Scientist: The target is 2-C-methyl-D-erythritol 4-phosphate cytidylyltransferase (IspD) from Wigglesworthia glossinidia brevipalpis: MINHPEIIVIFPAAGIGKRMGYKYPKQYIKIKNKTILEHSISLFIDKIYVKKILIAINKKDYWFNKLSILKNKKINIVIGGKSRTESVISALKFVSKVDWVLVHDAVRPCLHKNDLNKLLKVINISPFGAILAAPIYDTVKKSYGNFISHTIKRNKLWRALTPQLFNLKILINCLKIITSKGEIITDESSALEKCGYKLNLVHGRSDNIKITYPEDLNFANFFINNIKE

The starting antibody Fv, numbered sequentially along each chain, is: VH: QVQLVQSGAEVKKPGSSVKVSCKASGGTFSDYAMHWVRQAPGQGLEWIGYIIPLFGLAEYNQKFKDKATITADESTNTAYMELSSLRSEDTAVYYCARASYRGQEYLFDYWGQGTLVTVSS VL: DIQMTQSPSTLSASVGDRVTITCSASSSISNMHWYQQKPGKAPKLLIYAASSLESGVPARFSGSGSGTEFTLTISSLQPDDFATYYCQQHNSYPYTFGQGTKVEVK

Backbone model:
Amino acid sequence: MINHPEIIVIFPAAGIGKRMGYKYPKQYIKIKNKTILEHSISLFIDKIYVKKILIAINKKDYWFNKLSILKNKKINIVIGGKSRTESVISALKFVSKVDWVLVHDAVRPCLHKNDLNKLLKVINISPFGAILAAPIYDTVKKSYGNFISHTIKRNKLWRALTPQLFNLKILINCLKIITSKGEIITDESSALEKCGYKLNLVHGRSDNIKITYPEDLNFANFFINNIKE
Amino acid sequence: QVQLVQSGAEVKKPGSSVKVSCKASGGTFSDYAMHWVRQAPGQGLEWIGYIIPLFGLAEYNQKFKDKATITADESTNTAYMELSSLRSEDTAVYYCARASYRGQEYLFDYWGQGTLVTVSS
Amino acid sequence: DIQMTQSPSTLSASVGDRVTITCSASSSISNMHWYQQKPGKAPKLLIYAASSLESGVPARFSGSGSGTEFTLTISSLQPDDFATYYCQQHNSYPYTFGQGTKVEVK
């Protein structure tokens, strides 16, 4: 009966965030009276085409239960695994009745609406999916220990961002194949690549940062203040 | 502040068609549903359908499926509703309304001023 | 389709009166809203989620109910309150409104 796409969004949020130096997971650090996790979710929660939001948390997570966002019926928690991949697989067990899934980092609080909209338009042109990505502007060096090995040509190189959009059945099958082979991946799009699927590359904004180090908090605070779209 | 401005009143003959516009400003257009609601003279409100401009696909109340065609133009932030094969019963004020959430509650919080379509022989 | 039935269809009242309007749903719903409409104007959200007042709505308005039965109450009617009131469900498609209750001067 519904003609438009219906989407489930997965947030792998089981990490501890040791590089931040805090005693609690970095997704619970507050910027502007909201946690980084809440900022990362907020763009998705008020869209009619988003049917469910699945958040994969650490089994020892003591902080999620304190968030008011739990009262929103779209929000569902699952227990994640030791890796990003295991956390996404855990969430996928609860996904049904949709053809499309978004996977978004719990620590990317600066996503613009226009980037999300551009990504979602790929549903009209691809049976497989797409990622947001930004071009690499700096010269890229390959290392050998503490020495430069050589310069990698940056032409046609991109930083992979999230959200990443996937056909549900294809993502599930590719993740099964990758995990059965014991392969390690850093994002879900690599699973589809390794299975031979061609994903679209959608030019996203460079300020869609992943909060990884303490100094990223200052950048996120600035970018959140200046989101206009 | 989201603001919805509709096209002006229309007088039409039976059998013709009309296209009503609804231009949005003051917020994002593409990712929120734009709904159409009609009100015949002295009558209550009837929901016609909606479009999410991002996807370009409309949903309809079955009563209006063969009467109304809802479209959107992202470049001008304008939604349209075309009514075909007009009959005197189609005389009504037609509203656009933007839907939004307050928590889990889906509701129409912004309304256009309405467009009177009069169908007379 | 979920039918929304309002009672009464028309209500004559004087300033200062307590006014109660009811809305019945043909099946259980979790969410319903009340709109106010003045002549020649678009509907305006008054109460959402059965009982929550929209910003800027006077405290004399209140809503209650759950399941299939809902009420809108105006504790002391004011001149600005003469209008038509609609209940609306968004529980399932098609979204439906009550037929309206016109509150007019006695």
């Amino acid at each position: 009966m519904i003609n438009h796409p219906e989407i489930i969004v997965i947030f792998p949020a089981a990490g501890i965030g040791k590089r931040m130096g805090y005693k609690y997971p970095k997704q619970y650090i507050k910027i502007k009276n909201k946690t980084i996790l809440e900022h990362s979710i907020s763009l998705f929660i008020d869209k009619i085409y988003v049917k469910k939001i699945l958040i994969a948390i650490n089994k020892k997570d003591y902080w999620f239960n304190k968030l008011s966002i739990l009262k929103n019926k779209k929000i569902n928690i699952v227990i994640g695994g030791k890796s990003r991949t295991e956390s996404v697989i855990s969430a996928l067990k609860f996904v049904s009745k949709v053809d499309w899934v978004l996977v978004h980092d719990a620590v990317r609080p600066c996503l613009h609406k226009n980037d999300l909209n551009k990504l979602l338009k790929v549903i009209n042109i691809s049976p497989f999916g797409a990622i947001l990505a930004a071009p690499i502007y700096d010269t890229v060096k390959k290392s050998y220990g503490n020495f430069i090995s050589h310069t990698i040509k940056r032409n046609k190189l991109w930083r992979a961002l999230t959200p990443q959009l996937f056909n549900l059945k294809i993502l599930i099958n590719c993740l099964k194949i990758i995990t059965s082979k014991g392969e390690i991946i850093t994002d879900e799009s690599s699973a589809l690549e390794k299975c031979g699927y061609k994903l679209n590359l959608v030019h996203g904004r460079s300020d869609n940062i992943k909060i990884t180090y303490p100094e990223d908090l200052n950048f996120a605070n600035f970018f959140i203040n200046n989101i206009k779209e | 502040q989201v603001q919805l401005v509709q096209s002006g009143a229309e007088v039409k003959k039976p059998g013709s068609s009309v296209k009503v516009s609804c231009k949005a400003s003051g917020g994002t257009f593409s990712d929120y549903a734009m709904h159409w609601v009609r009100q015949a003279p002295g009558q209550g409100l009837e929901w016609i359908g909606y479009i999410i401009p991002l996807f370009g696909l409309a949903e309809y109340n079955q009563k209006f499926k063969d009467k109304a065609t809802i479209t959107a133009d992202e470049s001008t932030n304008t939604a349209y509703m075309e009514l075909s094969s007009l009959r005197s019963e189609d005389t009504a004020v037609y509203y656009c309304a933007r839907a939004s959430y307050r928590g889990q509650e889906y509701l129409f919080d912004y309304w256009g001023q309405g467009t009177l379509v009069t169908v007379s022989s | 389709d979920i039918q929304m039935t309002q009672s009464p269809s028309t209500l004559s009242a004087s300033v200062g009166d307590r006014v109660t309007i009811t809305c019945s749903a043909s099946s259980s719903i979790s969410n319903m809203h009340w709109y106010q409409q003045k002549p020649g104007k678009a509907p305006k959200l008054l109460i959402y989620a059965a009982s929550s007042l929209e910003s800027g709505v006077p405290a004399r308005f209140s809503g209650s109910g759950s399941g299939t039965e809902f009420t809108l109450t105006i504790s002391s009617l004011q001149p600005d309150d003469f209008a038509t009131y609609y209940c609306q469900q968004h529980n399932s498609y098609p979204y439906t409104f009550g037929q309206g209750t016109k509150v007019e001067v006695k």

Colleague: All structures and mutation effects here are computational predictions rather than measurements.

Scientist: The first design is heavy E59Y, in CDR-H2. The glutamate lies against target Ile2, Asn3 and His4, hydrogen bonding to the backbone of the latter two. What happens?

Colleague: Predicted binding is greatly reduced, so the starting design remains the current lead. No reliable pose emerges, but the large ring may fit poorly beside the target's N-terminus.

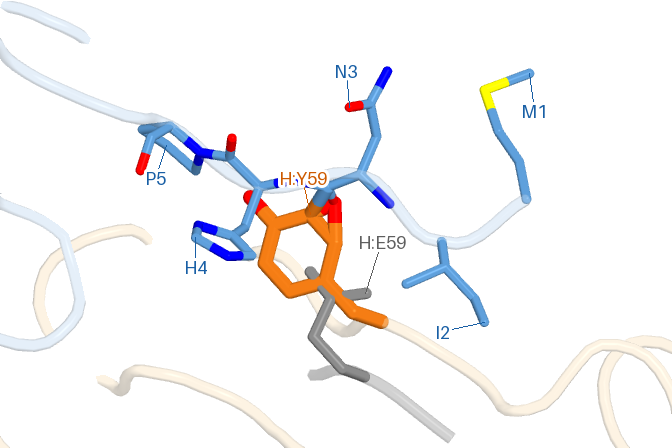
Heavy E59Y beside target Met1 through Pro5, with the old side chain gray, the new one orange and target residues blue. In every panel, a dashed line is a polar contact in that particular model; a bond that most other predictions lack is treated as absent in the text.

Scientist: Nearby, heavy Leu57 touches target His4. What about L57N?

Colleague: Predicted binding is essentially unchanged, and leucine stays. Asparagine reaches target Asn3 as well as His4, but heavy Tyr32 loses its hydrogen bond to target Asp46, and heavy Ile52 leaves target Tyr49. The gains and losses may cancel.

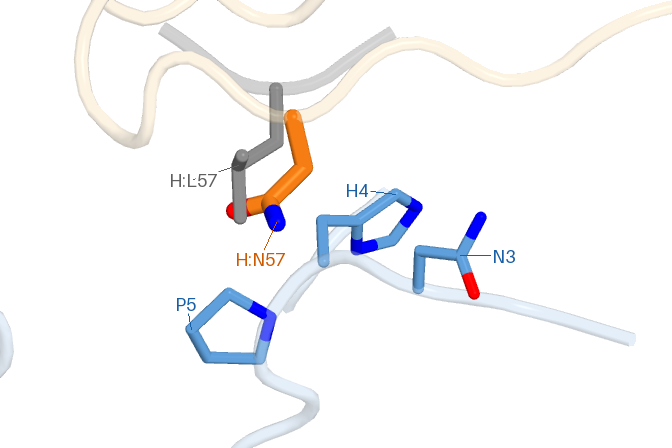
Heavy L57N with target Asn3, His4 and Pro5.

Scientist: In CDR-L3, light Tyr93 rests on target Ile2. How does Y93F fare?

Colleague: It makes no appreciable difference to predicted binding and isn't kept. Phenylalanine still meets target Ile2, suggesting that the hydroxyl contributes little.

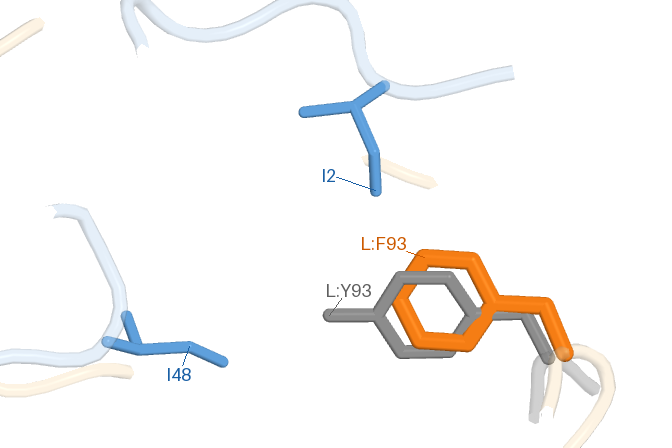
Light Y93F with target Ile2 and Ile48.

Scientist: Back at heavy Leu57, against target His4, what does L57I do?

Colleague: It is predicted to boost binding, and this design becomes the current lead. Isoleucine contacts target Asn3 and His4, while heavy Glu59 gains a hydrogen bond to that Asn3. Asparagine reaches the same pair, so the advantage may lie in isoleucine's nonpolar shape, branched close to the backbone.

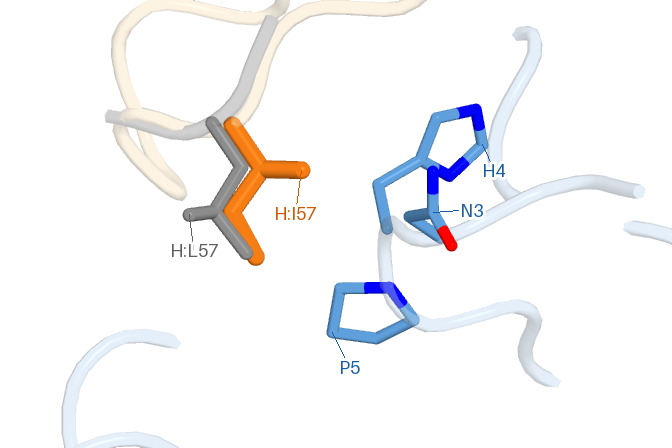
Heavy L57I with target Asn3, His4 and Pro5.

Scientist: Heavy Tyr50, in CDR-H2, hydrogen bonds to target His4 and sits against both His4 and Ile48. And with Y50H?

Colleague: Predicted binding is sharply reduced, so tyrosine stays. The antibody can't be placed with confidence. Histidine is shorter and more polar, and probably cannot supply both the hydrogen bond and the packing.

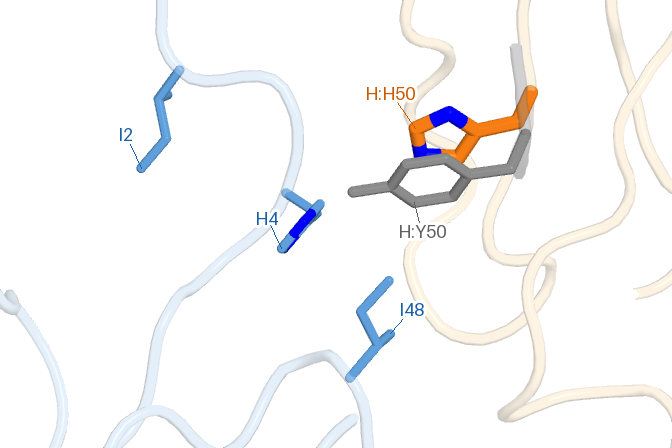
Heavy Y50H with target Ile2, His4 and Ile48.

Scientist: In CDR-H3, heavy Gln104 touches target Asn72 and Lys73 and hydrogen bonds to the lysine's backbone. What follows from Q104E?

Colleague: That mutation is predicted to diminish binding and is dropped. Glutamate keeps those contacts and adds a salt bridge to target Lys73, but packing is lost between heavy Tyr32 and target Asp46, and between heavy Tyr50 and target Ile48. The bridge may not repay those losses and the cost of stripping water from a charge.

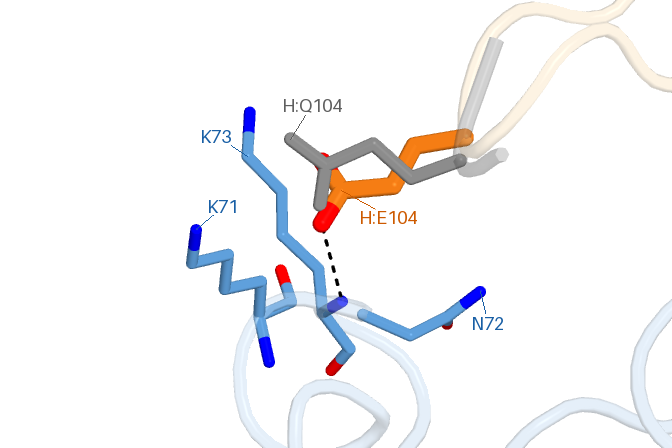
Heavy Q104E with target Lys71, Asn72 and Lys73.

Scientist: What if heavy Q104A trims that same glutamine beside target Asn72 and Lys73?

Colleague: Predicted binding is about unchanged, and the current lead stands. Alanine touches both residues without the backbone hydrogen bond, while heavy Tyr101 gains a bond to target Lys74. Glutamine's length seems dispensable.

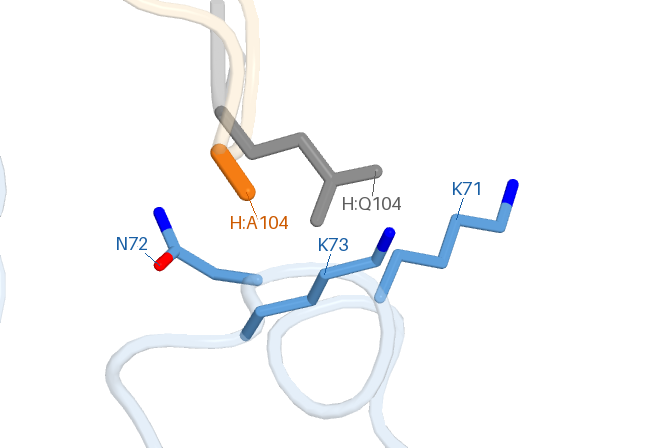
Heavy Q104A with target Lys71, Asn72 and Lys73.

Scientist: And heavy Q104S, again replacing the glutamine that bonds to target Lys73's backbone?

Colleague: Predicted binding is improved, so serine joins heavy Ile57 in the current lead. It keeps that backbone bond, and heavy Tyr101 gains a backbone hydrogen bond with target Asp46 and contacts with target Lys47 and Ile48. A small, neutral residue that still hydrogen bonds may let the loop settle more closely.

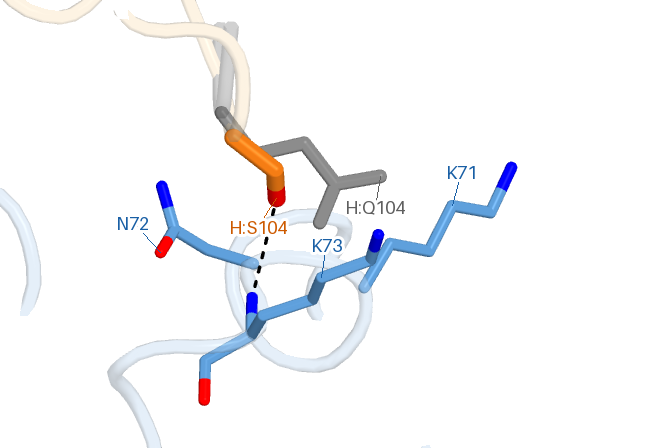
Heavy Q104S with target Lys71, Asn72 and Lys73.

Scientist: Heavy Ala99, also in CDR-H3, has no consistent contact with the target. What does A99N change?

Colleague: It leaves predicted binding much the same and isn't carried forward. Asparagine grazes target Ile48. Heavy Tyr101 gains a hydrogen bond to target Asn72, but heavy Tyr32 loses one to target Lys113 and heavy Tyr50 leaves target Ile48, perhaps an even trade.

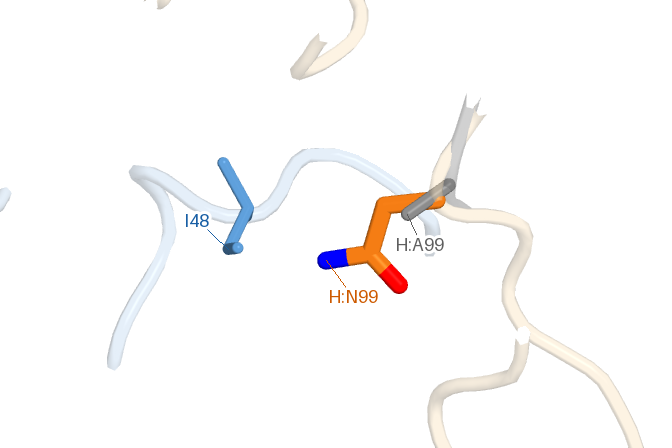
Heavy A99N with target Ile48.

Scientist: Heavy Glu59 still contacts target Ile2 and hydrogen bonds to Asn3 and His4. How about E59H?

Colleague: Predicted binding is roughly unchanged, and glutamate stays. Histidine gives up those bonds but keeps target Ile2 and bonds to the backbone of target Met1. The negative charge therefore seems optional, and this ring may find a fit that the larger tyrosine cannot.

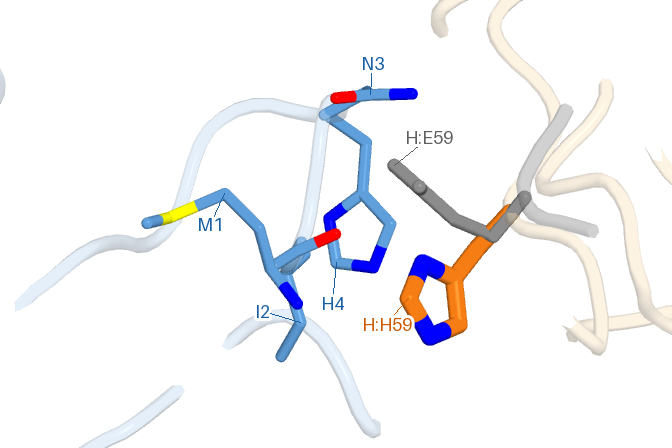
Heavy E59H with target Met1, Ile2, Asn3 and His4.

Scientist: Returning to heavy Ala99, which lacks a regular target partner, what comes of A99Q?

Colleague: Predicted binding is improved, making this the current lead. Glutamine only brushes target Ile48. Heavy Tyr101 exchanges contacts with target Lys47 and Ile48 for Ile45 and Asn72, and heavy Thr28 hydrogen bonds to target Lys113. The benefit may be indirect, though asparagine produces some of the same shifts, so the contacts don't fully explain it.

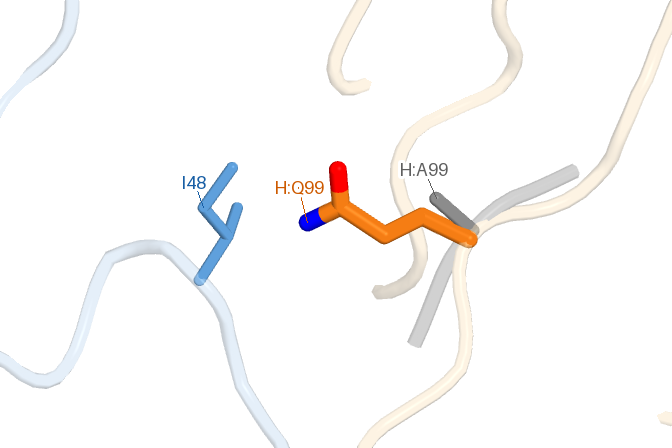
Heavy A99Q with target Ile48.

Scientist: In CDR-H1, heavy Ser30 just reaches target Asn117. What is the effect of S30Q?

Colleague: There is no clear change in predicted binding, so serine remains. Glutamine hydrogen bonds to target Asn117, while heavy Ile52 loses contact with target Tyr49. The new bond may do little more than replace one with water.

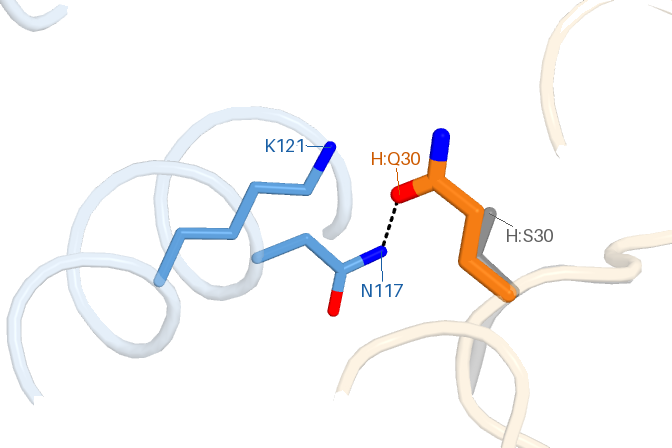
Heavy S30Q with target Asn117 and Lys121.

Scientist: Its neighbour, heavy Asp31, lies against target Lys47 in a salt bridge. What about D31Y?

Colleague: It is predicted to diminish binding severely, and aspartate stays. Tyrosine touches target Lys47, Lys113 and Asn117, and hydrogen bonds to target Asn114 and the Lys113 backbone. But the salt bridge disappears, heavy Thr28 leaves target Lys113, and heavy Tyr32 loses its bond to target Asp46. Losing the charge pair and disturbing the loop probably outweigh the additions.

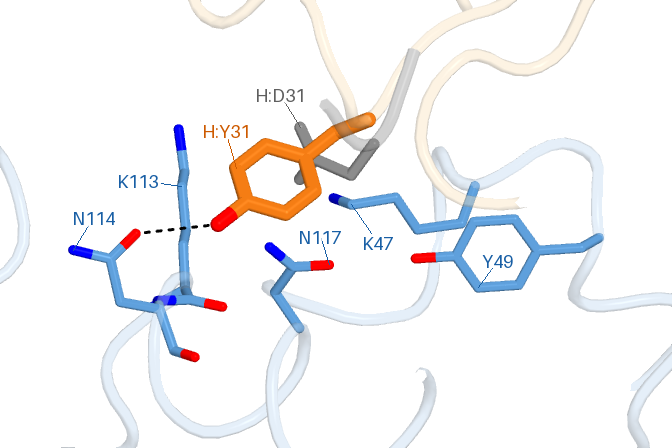
Heavy D31Y with target Lys47, Tyr49, Lys113, Asn114 and Asn117.

Scientist: Light Tyr93 still leans on target Ile2. How does Y93L do?

Colleague: Predicted binding is slightly improved, and the mutation is kept. Leucine makes only glancing contact with target Ile2, so the contacts don't explain this small gain.

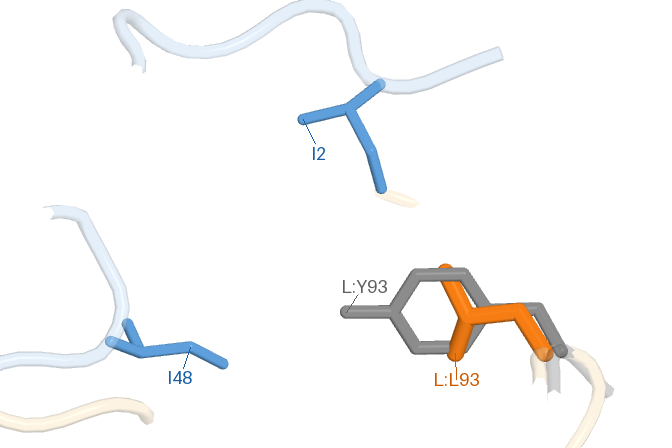
Light Y93L with target Ile2 and Ile48.

Scientist: Which design is best overall?

Colleague: The one with heavy L57I/A99Q/Q104S and light Y93L. Its predicted binding is greatly improved over the start, and its interface is confidently modelled. Its sequence is: VH: QVQLVQSGAEVKKPGSSVKVSCKASGGTFSDYAMHWVRQAPGQGLEWIGYIIPLFGIAEYNQKFKDKATITADESTNTAYMELSSLRSEDTAVYYCARQSYRGSEYLFDYWGQGTLVTVSS VL: DIQMTQSPSTLSASVGDRVTITCSASSSISNMHWYQQKPGKAPKLLIYAASSLESGVPARFSGSGSGTEFTLTISSLQPDDFATYYCQQHNSLPYTFGQGTKVEVK

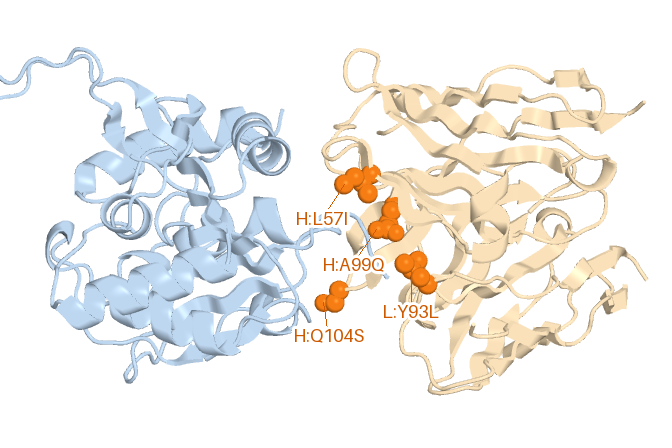
The final complex, with the target pale blue, the binder pale orange and side chains that differ from the start as orange spheres.

Scientist: So what does this target want from a binder?

Colleague: The predictions favor aromatic and nonpolar side chains in CDR-H2. Heavy Tyr50 and Ile52 cover target His4 and Ile48, heavy Leu54 and Phe55 cover target Tyr49 and Leu120, and heavy Ile57 meets target Asn3 and His4. Heavy 59 accepts glutamate or histidine, both hydrogen bonding to the target's N-terminal stretch.

Around that patch, heavy Asp31, Glu74 and Glu105 pair with target Lys47, Lys121 and Lys73 respectively, although only the aspartate is varied here. Heavy Tyr32, Tyr101 and Tyr106 add packing and hydrogen bonds around target Asp46 and Lys74. Small, neutral serine is favored at heavy 104, glutamine at heavy 99 and, marginally, leucine at light 93.

The predictions argue against tyrosine at heavy 31 or 59, histidine at heavy 50 and glutamate at heavy 104. They favor weighing any new hydrogen bond or salt bridge against the contacts lost around it.